Q: The target is a bacterial protein containing a 3-keto-disaccharide hydrolase domain, and the binder is a 68-residue minibinder.

Target sequence, possibly one domain of the protein: MKIRLLILTLLFTGFSVSYGQDNHKMQPKETEDWSRKPPVVSPGTKRNPPSDAIVLFNGKNLDRWKKQGSNEPADWKVKRKKMQVSPPKGGIESRQKFGDCQLHIEWKTPVQDVKAGKTGQKCGNSGIFLMGLYEVQVLNSFENETYYNGMASSIYKQHIPLANATLKPGKWQSYDIIFTAPTFNSDKTLKSPAYITVIHNGILVQNHVEIKGPTTFIGRPSYKYHEAKGPISLQDHNNKVSYRNIWIREL

Starting binder: MMTYLAYAKLIMIYPDGSKSRNNEKINVPTLDFEQYVKDYFKKTEYKDVSFKLEFLGEPIESPEDVPF

Here is the predicted structure of the unmutated complex.
Amino acid sequence: MKIRLLILTLLFTGFSVSYGQDNHKMQPKETEDWSRKPPVVSPGTKRNPPSDAIVLFNGKNLDRWKKQGSNEPADWKVKRKKMQVSPPKGGIESRQKFGDCQLHIEWKTPVQDVKAGKTGQKCGNSGIFLMGLYEVQVLNSFENETYYNGMASSIYKQHIPLANATLKPGKWQSYDIIFTAPTFNSDKTLKSPAYITVIHNGILVQNHVEIKGPTTFIGRPSYKYHEAKGPISLQDHNNKVSYRNIWIREL
Amino acid sequence: MMTYLAYAKLIMIYPDGSKSRNNEKINVPTLDFEQYVKDYFKKTEYKDVSFKLEFLGEPIESPEDVPF
Repeated sequence: MKIRLLILTLLFTGFSVSYGQDNHKMQPKETEDWSRKPPVVSPGTKRNPPSDAIVLFNGKNLDRWKKQGSNEPADWKVKRKKMQVSPPKGGIESRQKFGDCQLHIEWKTPVQDVKAGKTGQKCGNSGIFLMGLYEVQVLNSFENETYYNGMASSIYKQHIPLANATLKPGKWQSYDIIFTAPTFNSDKTLKSPAYITVIHNGILVQNHVEIKGPTTFIGRPSYKYHEAKGPISLQDHNNKVSYRNIWIREL
Repeated sequence: MMTYLAYAKLIMIYPDGSKSRNNEKINVPTLDFEQYVKDYFKKTEYKDVSFKLEFLGEPIESPEDVPF
């Protein structure tokens, strides 16, 4: 379109000068944003986390963890670069607290649960809790049926996963979790709910879903005021699930 | 409907004698939490699992959730 700016200087009535809006041409620099240089991050490998990650567990010890609900050291078994849920010792939680985050965690269900004839929620059950409140289910969901909002990678009793990407018991599996913490108004009412994305073995299984409140075993979830940050916790649900390669980025 | 919210350590005791321990949020329409959980277990995969509740404070009244 060739509408040009025309400037007419007329001294008589009945004429006006108008500018063709289509002649305005935005320069490329006008939409450039130089206000924030992203920091350089070296991506992780199978063996090494990203360069900006906080390592919660690298296979050596549980120093970043404590027994859930206490200041006592975490007391699960650590062997051959993995930790193992150690019933009936209970859950563990990270010493550091987090809000918005990207969490990488690898898990493995024990072959022994299948060999013992365990099924449903009794087979390879654990849980990964964001802020100690918001659960991503860990379960042997390979040829093991249970209610679909309680299978592996569900947001427990809130969201069915988009797909079942579970590998066989005894194989290492990965979650990559992007979590947005809830926010509260000054009067402690909910301002914005939590959101979560889960990638299971490279497969998107939760796509920025709204978390309806803290995980509630019986009854409907509902939000209550809590602090802006909370721990990552790992559940003891009477199965010897193993974890390895746990790292987190604050977002 | 009036509901009551309890925060409790749920200790599950399986038929083989094994146990688990979890902090649980329980929001139900009764103050008799133990009977409610018992009846719930009977209807689920946990029908052969016994349990104990160790409350982490007094239960509170919860606003009625509007069903939808």

Where do they meet?

A: At a site made mostly of target loops. The binder's second strand forms backbone hydrogen bonds with target F217 and I218, and its helix packs against the same pair. Other binder residues reach target Q121, K122, T146 and the stretch from Q235 to N238. The structures are models, so read every effect on binding as a prediction, not a measurement.

Q: The first step is S to L at position 62. True or false: it strengthens binding.

A: True, predicted binding improves greatly, and this becomes the parent, the design that further mutations build on. In the binder's fourth strand, serine has no steady target contact, while leucine grazes target S222. Elsewhere, binder D16 replaces D48 as the salt-bridge partner of target K122, binder E45 meets target Y147, and binder K25 trades a hydrogen bond to target S222 for packing against P214. Leucine's own contact hardly explains so large a gain.

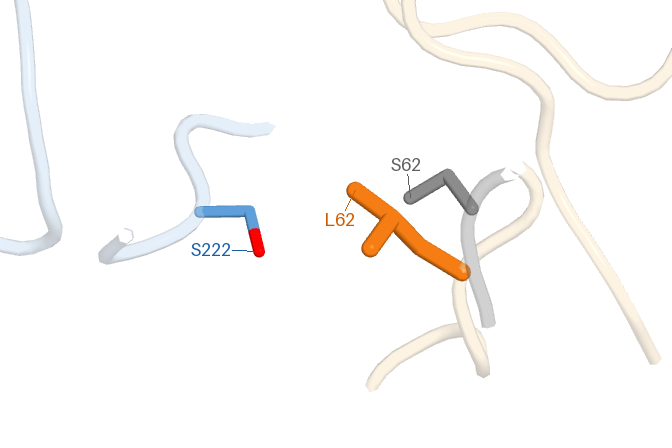
S to L at position 62 beside target S222, with the old side chain gray, the new one orange and the target blue. These views use one predicted model apiece and draw its polar contacts as dashes; the text goes by what most predictions agree on, which may be fewer bonds.

Q: What is the expected outcome of E to H at position 45?

A: Probably much weaker binding. In the parent, this loop glutamate hydrogen-bonds to the target's Q121 backbone and T146, and rests against Y147. The variant has no reliable modeled pose. Histidine presumably cannot reproduce the carboxylate's arrangement of hydrogen-bond acceptors.

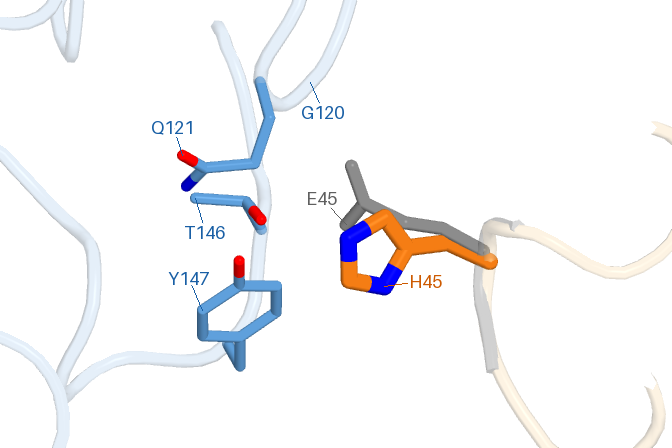
E to H at position 45, overlaid on the parent's pose near target G120, Q121, T146 and Y147.

Q: Is combining A to V at position 8, E to K at position 54 and E to K at position 64 a downgrade?

A: Yes, a large predicted downgrade. Binder strand positions 8 and 54 have no steady target contact before or after, and loop position 64 loses a faint touch with target R220. Binder Y14, S18 and S20 gain contacts around target H237 and N238, but the salt bridge to target K122 and contacts with Y147 go. No single mutation can be blamed.

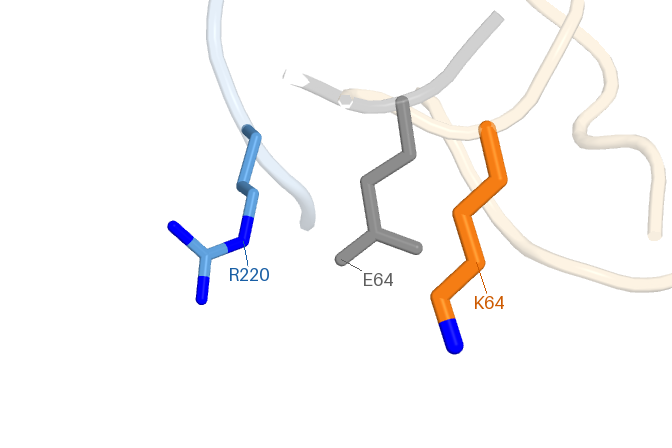
E to K at position 64, with target R220.

Q: How would you classify F to S at position 41: binding increased, decreased or unchanged?

A: Sharply decreased, by prediction. F41, in the binder's helix, lies against target F217, and the variant cannot be placed with confidence. A small polar serine probably leaves a gap where the aromatic rings meet.

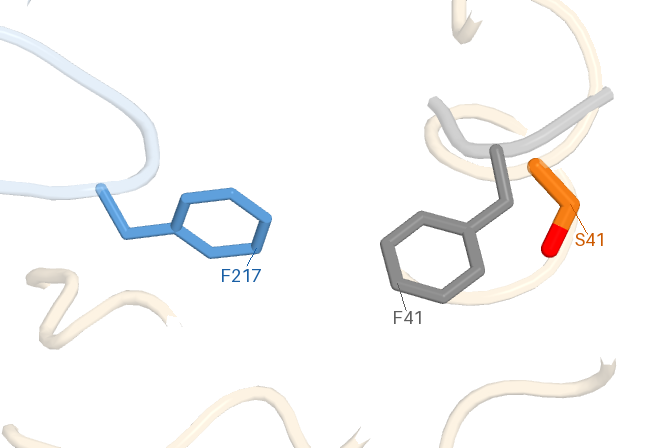
F to S at position 41, overlaid on the parent's pose beside target F217.

Q: Judge E to N at position 24, V to L at position 28 and E to R at position 64 together. Does binding drop?

A: Yes, computed binding drops steeply. In the parent's second strand, E24 packs against target F217 and V28 grazes target I218, while binder E64 brushes target R220. With no dependable pose for the variant, the contacts cannot say which change does the harm.

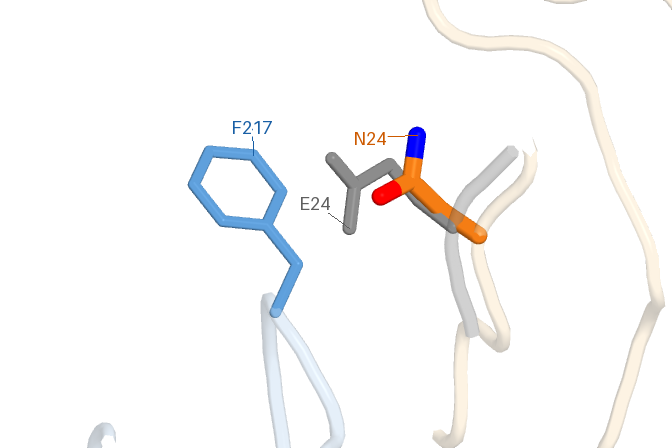
E to N at position 24, overlaid on the parent's pose beside target F217.

Q: True or false: D to F at position 16 strengthens binding.

A: False; predicted binding gets much weaker. The parent's loop aspartate forms a salt bridge with target K122, and the variant finds no convincing pose. Losing the charge may matter, or the loop may accommodate a bulky hydrophobic ring poorly.

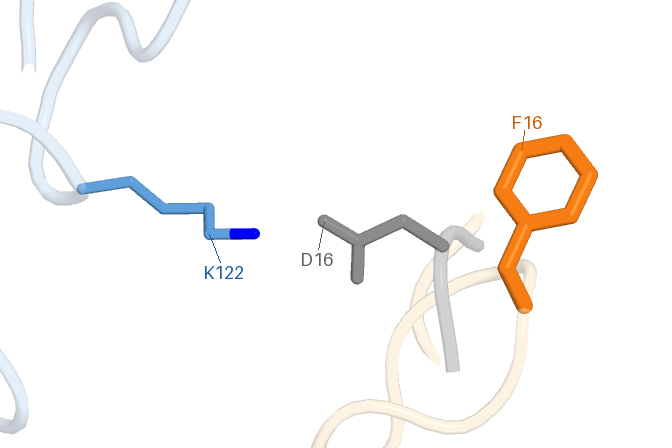
D to F at position 16, overlaid on the parent's pose beside target K122.

Q: What should we expect from K to F at position 25?

A: Much stronger predicted binding, making this the new parent. Both residues, in the binder's second strand, pack against target P214 and T216 and pair with the backbone of F217. Phenylalanine also reaches target L133, and its ring plausibly suits this largely nonpolar patch better than a charged lysine. Binder Y14 and S18 pick up target N238, and binder S20 meets target H237. Binder E45 leaves target Y147, and binder D16 loses its salt bridge, so that bridge appears dispensable.

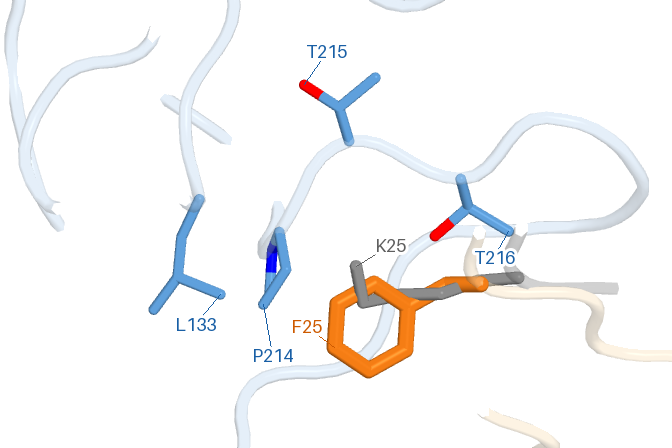
K to F at position 25, among target L133, P214, T215 and T216.

Q: Should R to S at position 21, V to I at position 28 and Q to K at position 35 count as a downgrade?

A: No, a predicted upgrade, and all three pass into the parent. Binder position 21, in the second strand, stops brushing target P88 but still grazes D236. Position 28 keeps its light touch on target I218, and helix position 35 has no steady contact either way. Binder M12 and Y40 now pack against target F217. Closer enclosure of that ring may be the benefit, but the credit belongs to the group.

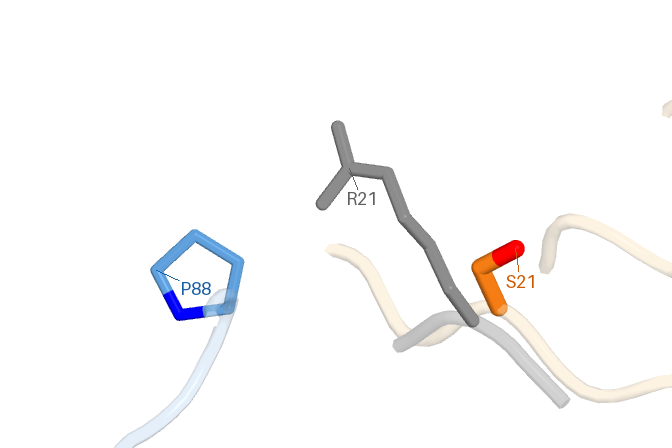
R to S at position 21, with target P88.

Q: Classify the effect of E to K at position 64 on its own.

A: Essentially unchanged in the prediction, so the parent stays. Lysine gives up the marginal contact with target R220 at little apparent cost. That casts suspicion on positions 8 and 54 in the earlier combination, although the parent differs.

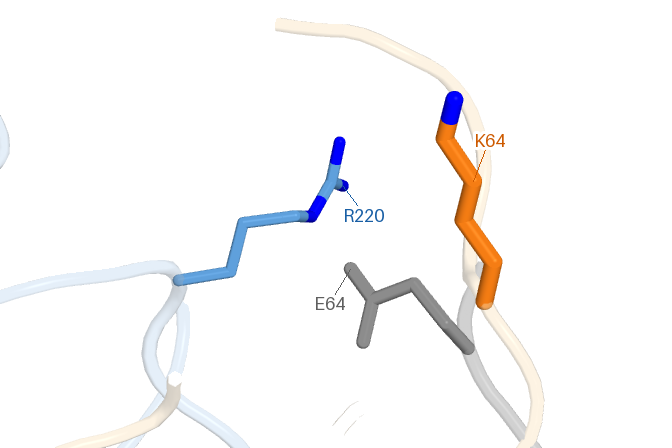
E to K at position 64, near target R220.

Q: Does binding drop with Y to H at position 14, E to F at position 45 and E to N at position 64?

A: Yes, it is predicted to fall a long way. Binder Y14, in the first strand, packs against target K122 and N238, whereas histidine only skims N238. Binder F45 rests on target Y147 but lacks glutamate's hydrogen bonds to target Q121, K122 and T146. Position 64 leaves target R220. Binder Y46 also loses target Q121 and Y147, and binder D48 loses the salt bridge to target K122 that it has in this parent. New packing against target N238 and K224 does not compensate. The damaged polar network is a likely cause, consistent with histidine at position 45.

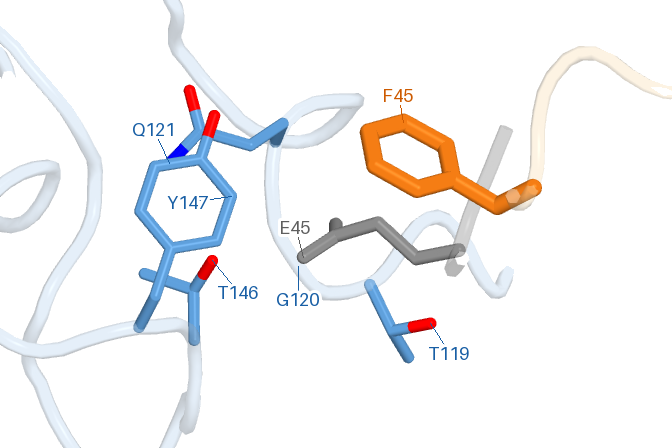
E to F at position 45, with target T119, G120, Q121, T146 and Y147.

Q: True or false: M to K at position 2 strengthens binding.

A: False; modeled binding is about the same, and the parent is kept. Neither residue at this first-strand position makes steady contact with the target, which probably explains the indifference.

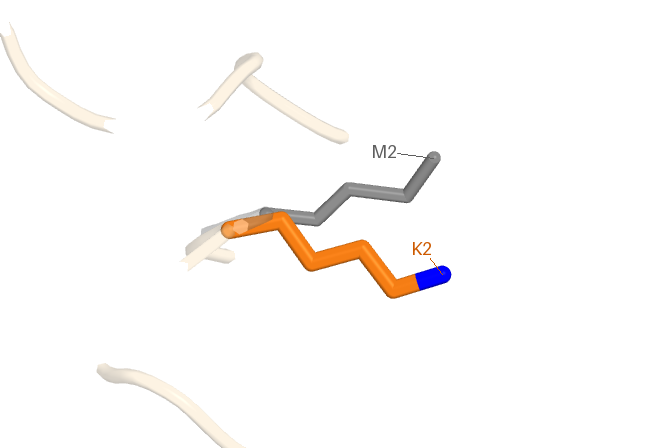
M to K at position 2, with no target residue close enough to draw.

Q: What is the expected outcome of Y to W at position 14, S to R at position 21 and F to K at position 25?

A: Probably diminished binding. Tryptophan keeps target K122 but not N238, arginine grazes target D236 as serine does, and lysine retains the contacts with target P214, T216 and F217. Binder I26 gains target I218, but binder M12 and Y40 leave target F217, and binder N22 loses its hydrogen bond to target D236. Undoing the favorable phenylalanine plausibly contributes, though this step does not isolate it.

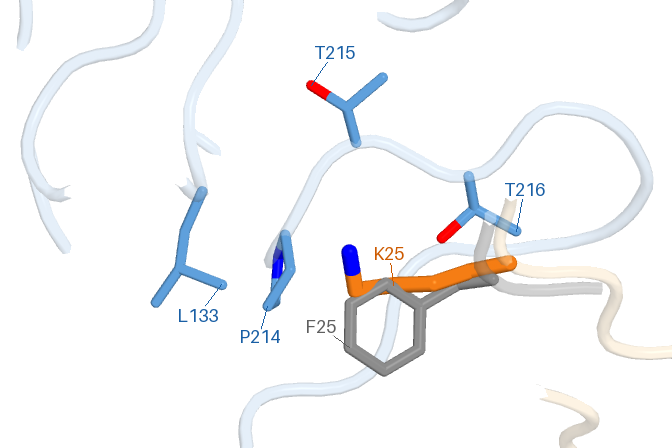
F to K at position 25, among target L133, P214, T215 and T216.

Q: Take Y to H at position 14, E to N at position 45 and D to E at position 48. Is that a downgrade from the parent?

A: Yes, a severe one by prediction. All three parent residues contact target K122, through packing, a backbone hydrogen bond and a salt bridge respectively. The variant has no trustworthy pose. Asparagine is shorter than glutamate and uncharged, so it may miss target Q121 and T146, but the other mutations could share the blame.

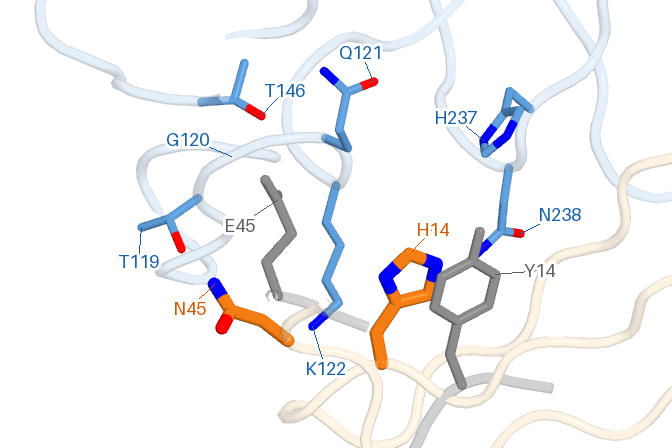
E to N at position 45 and Y to H at position 14, overlaid on the parent's pose near target Q121, K122, T146 and N238.

Q: Is binding increased, decreased or unchanged by F to L at position 68?

A: Predicted binding is roughly unchanged, and the parent stands. The binder's terminal phenylalanine just brushes target R220, while leucine settles against target K212, and binder S20 adds a contact with target N238. The extra packing brings no evident benefit.

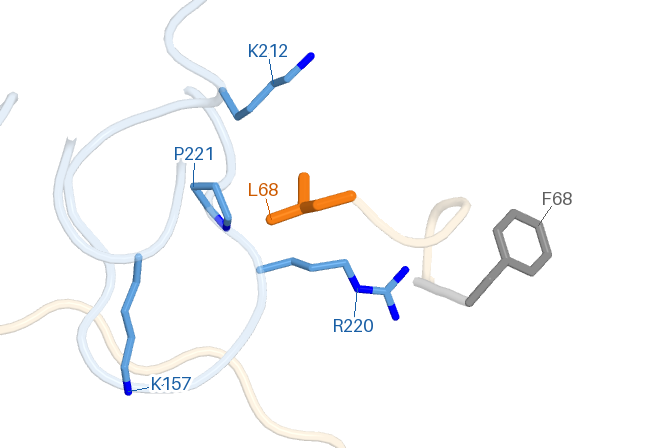
F to L at position 68, with the parent overlaid on the new pose near target K157, K212, R220 and P221.

Q: Judge F to E at position 68. Does binding drop?

A: No, it holds steady in the model, and the parent is retained. Glutamate loses the faint touch on target R220 and finds no steady partner. Since aromatic, aliphatic and acidic residues fare alike, this side chain seems to contribute little.

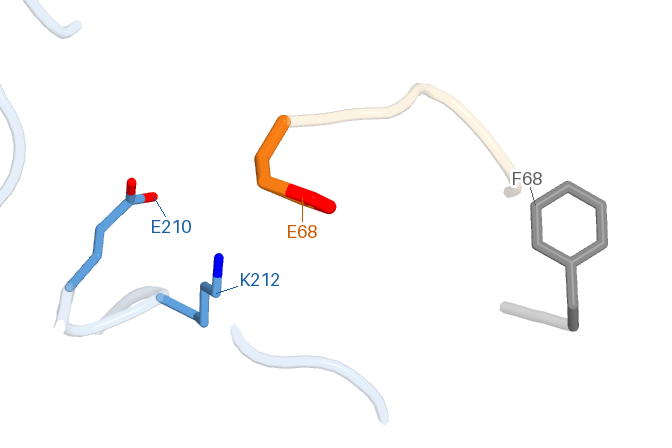
F to E at position 68, with the parent overlaid on the new pose near target E210 and K212.

Q: True or false: S to T at position 21 strengthens binding.

A: False; expected binding hardly moves, so serine stays. Both residues only graze target D236, and threonine's extra methyl group apparently finds nothing useful to do.

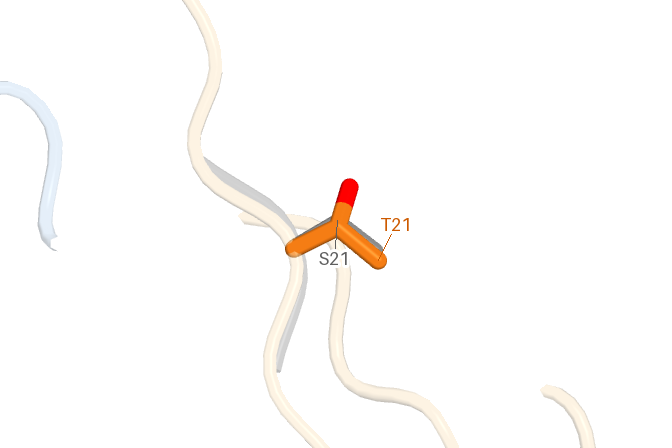
S to T at position 21, with no target residue close enough to draw.

Q: What is expected of S to M at position 20?

A: Probably weaker binding, so the mutation is not kept. Serine, in the binder's second strand, sits against target H237, and methionine touches both H237 and N238. The added contact does not explain the loss, though a long nonpolar chain may fit this polar spot poorly.

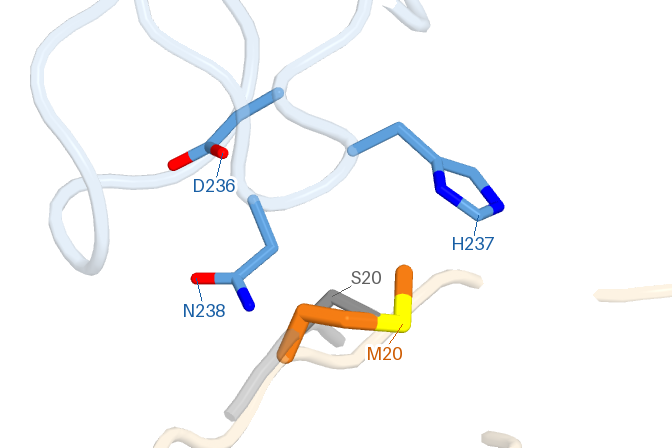
S to M at position 20, with target D236, H237 and N238.

Q: Which design comes out best overall?

A: The one carrying R to S at position 21, K to F at position 25, V to I at position 28, Q to K at position 35 and S to L at position 62. It is predicted to bind far better than the start, with a confidently modeled interface.

Final binder: MMTYLAYAKLIMIYPDGSKSSNNEFINIPTLDFEKYVKDYFKKTEYKDVSFKLEFLGEPIELPEDVPF

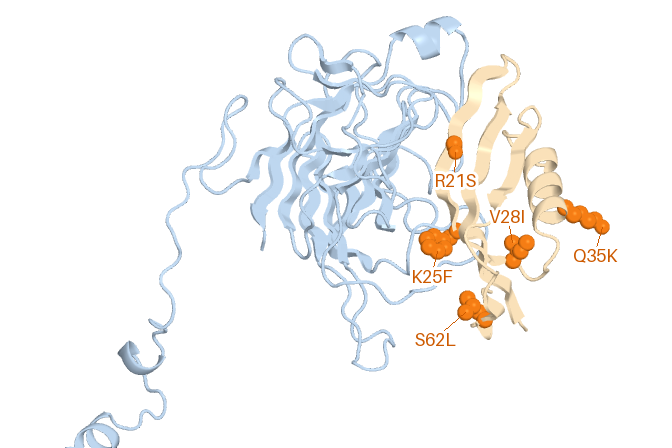
The final complex, with the target pale blue, the binder pale orange and side chains that differ from the start as orange spheres.

Q: What does this target want from a binder?

A: The predictions favor a strand that pairs with the backbone of target F217 and I218 through binder positions 25 and 27. Mostly hydrophobic binder side chains surround that pair: L10, M12, Y36, V37, Y40, Y46 and F41, where serine is costly. Phenylalanine beats lysine at position 25, beside target P214 and T216, and leucine beats serine at position 62 for less obvious reasons.

On the polar side, they favor glutamate at binder position 45, hydrogen-bonded to target Q121 and T146, aspartate at 16, and a small serine at 20. Binder Y14 and D48, beside target K122, look worth keeping, although they change only in combinations. Binder S18 and N22 add hydrogen bonds but are untested.

Binder positions 2, 21, 64 and 68 tolerate the single substitutions tried. The predictions argue against thinning the packing around target F217, replacing binder E45, or putting bulky hydrophobic residues at binder positions 16 and 20.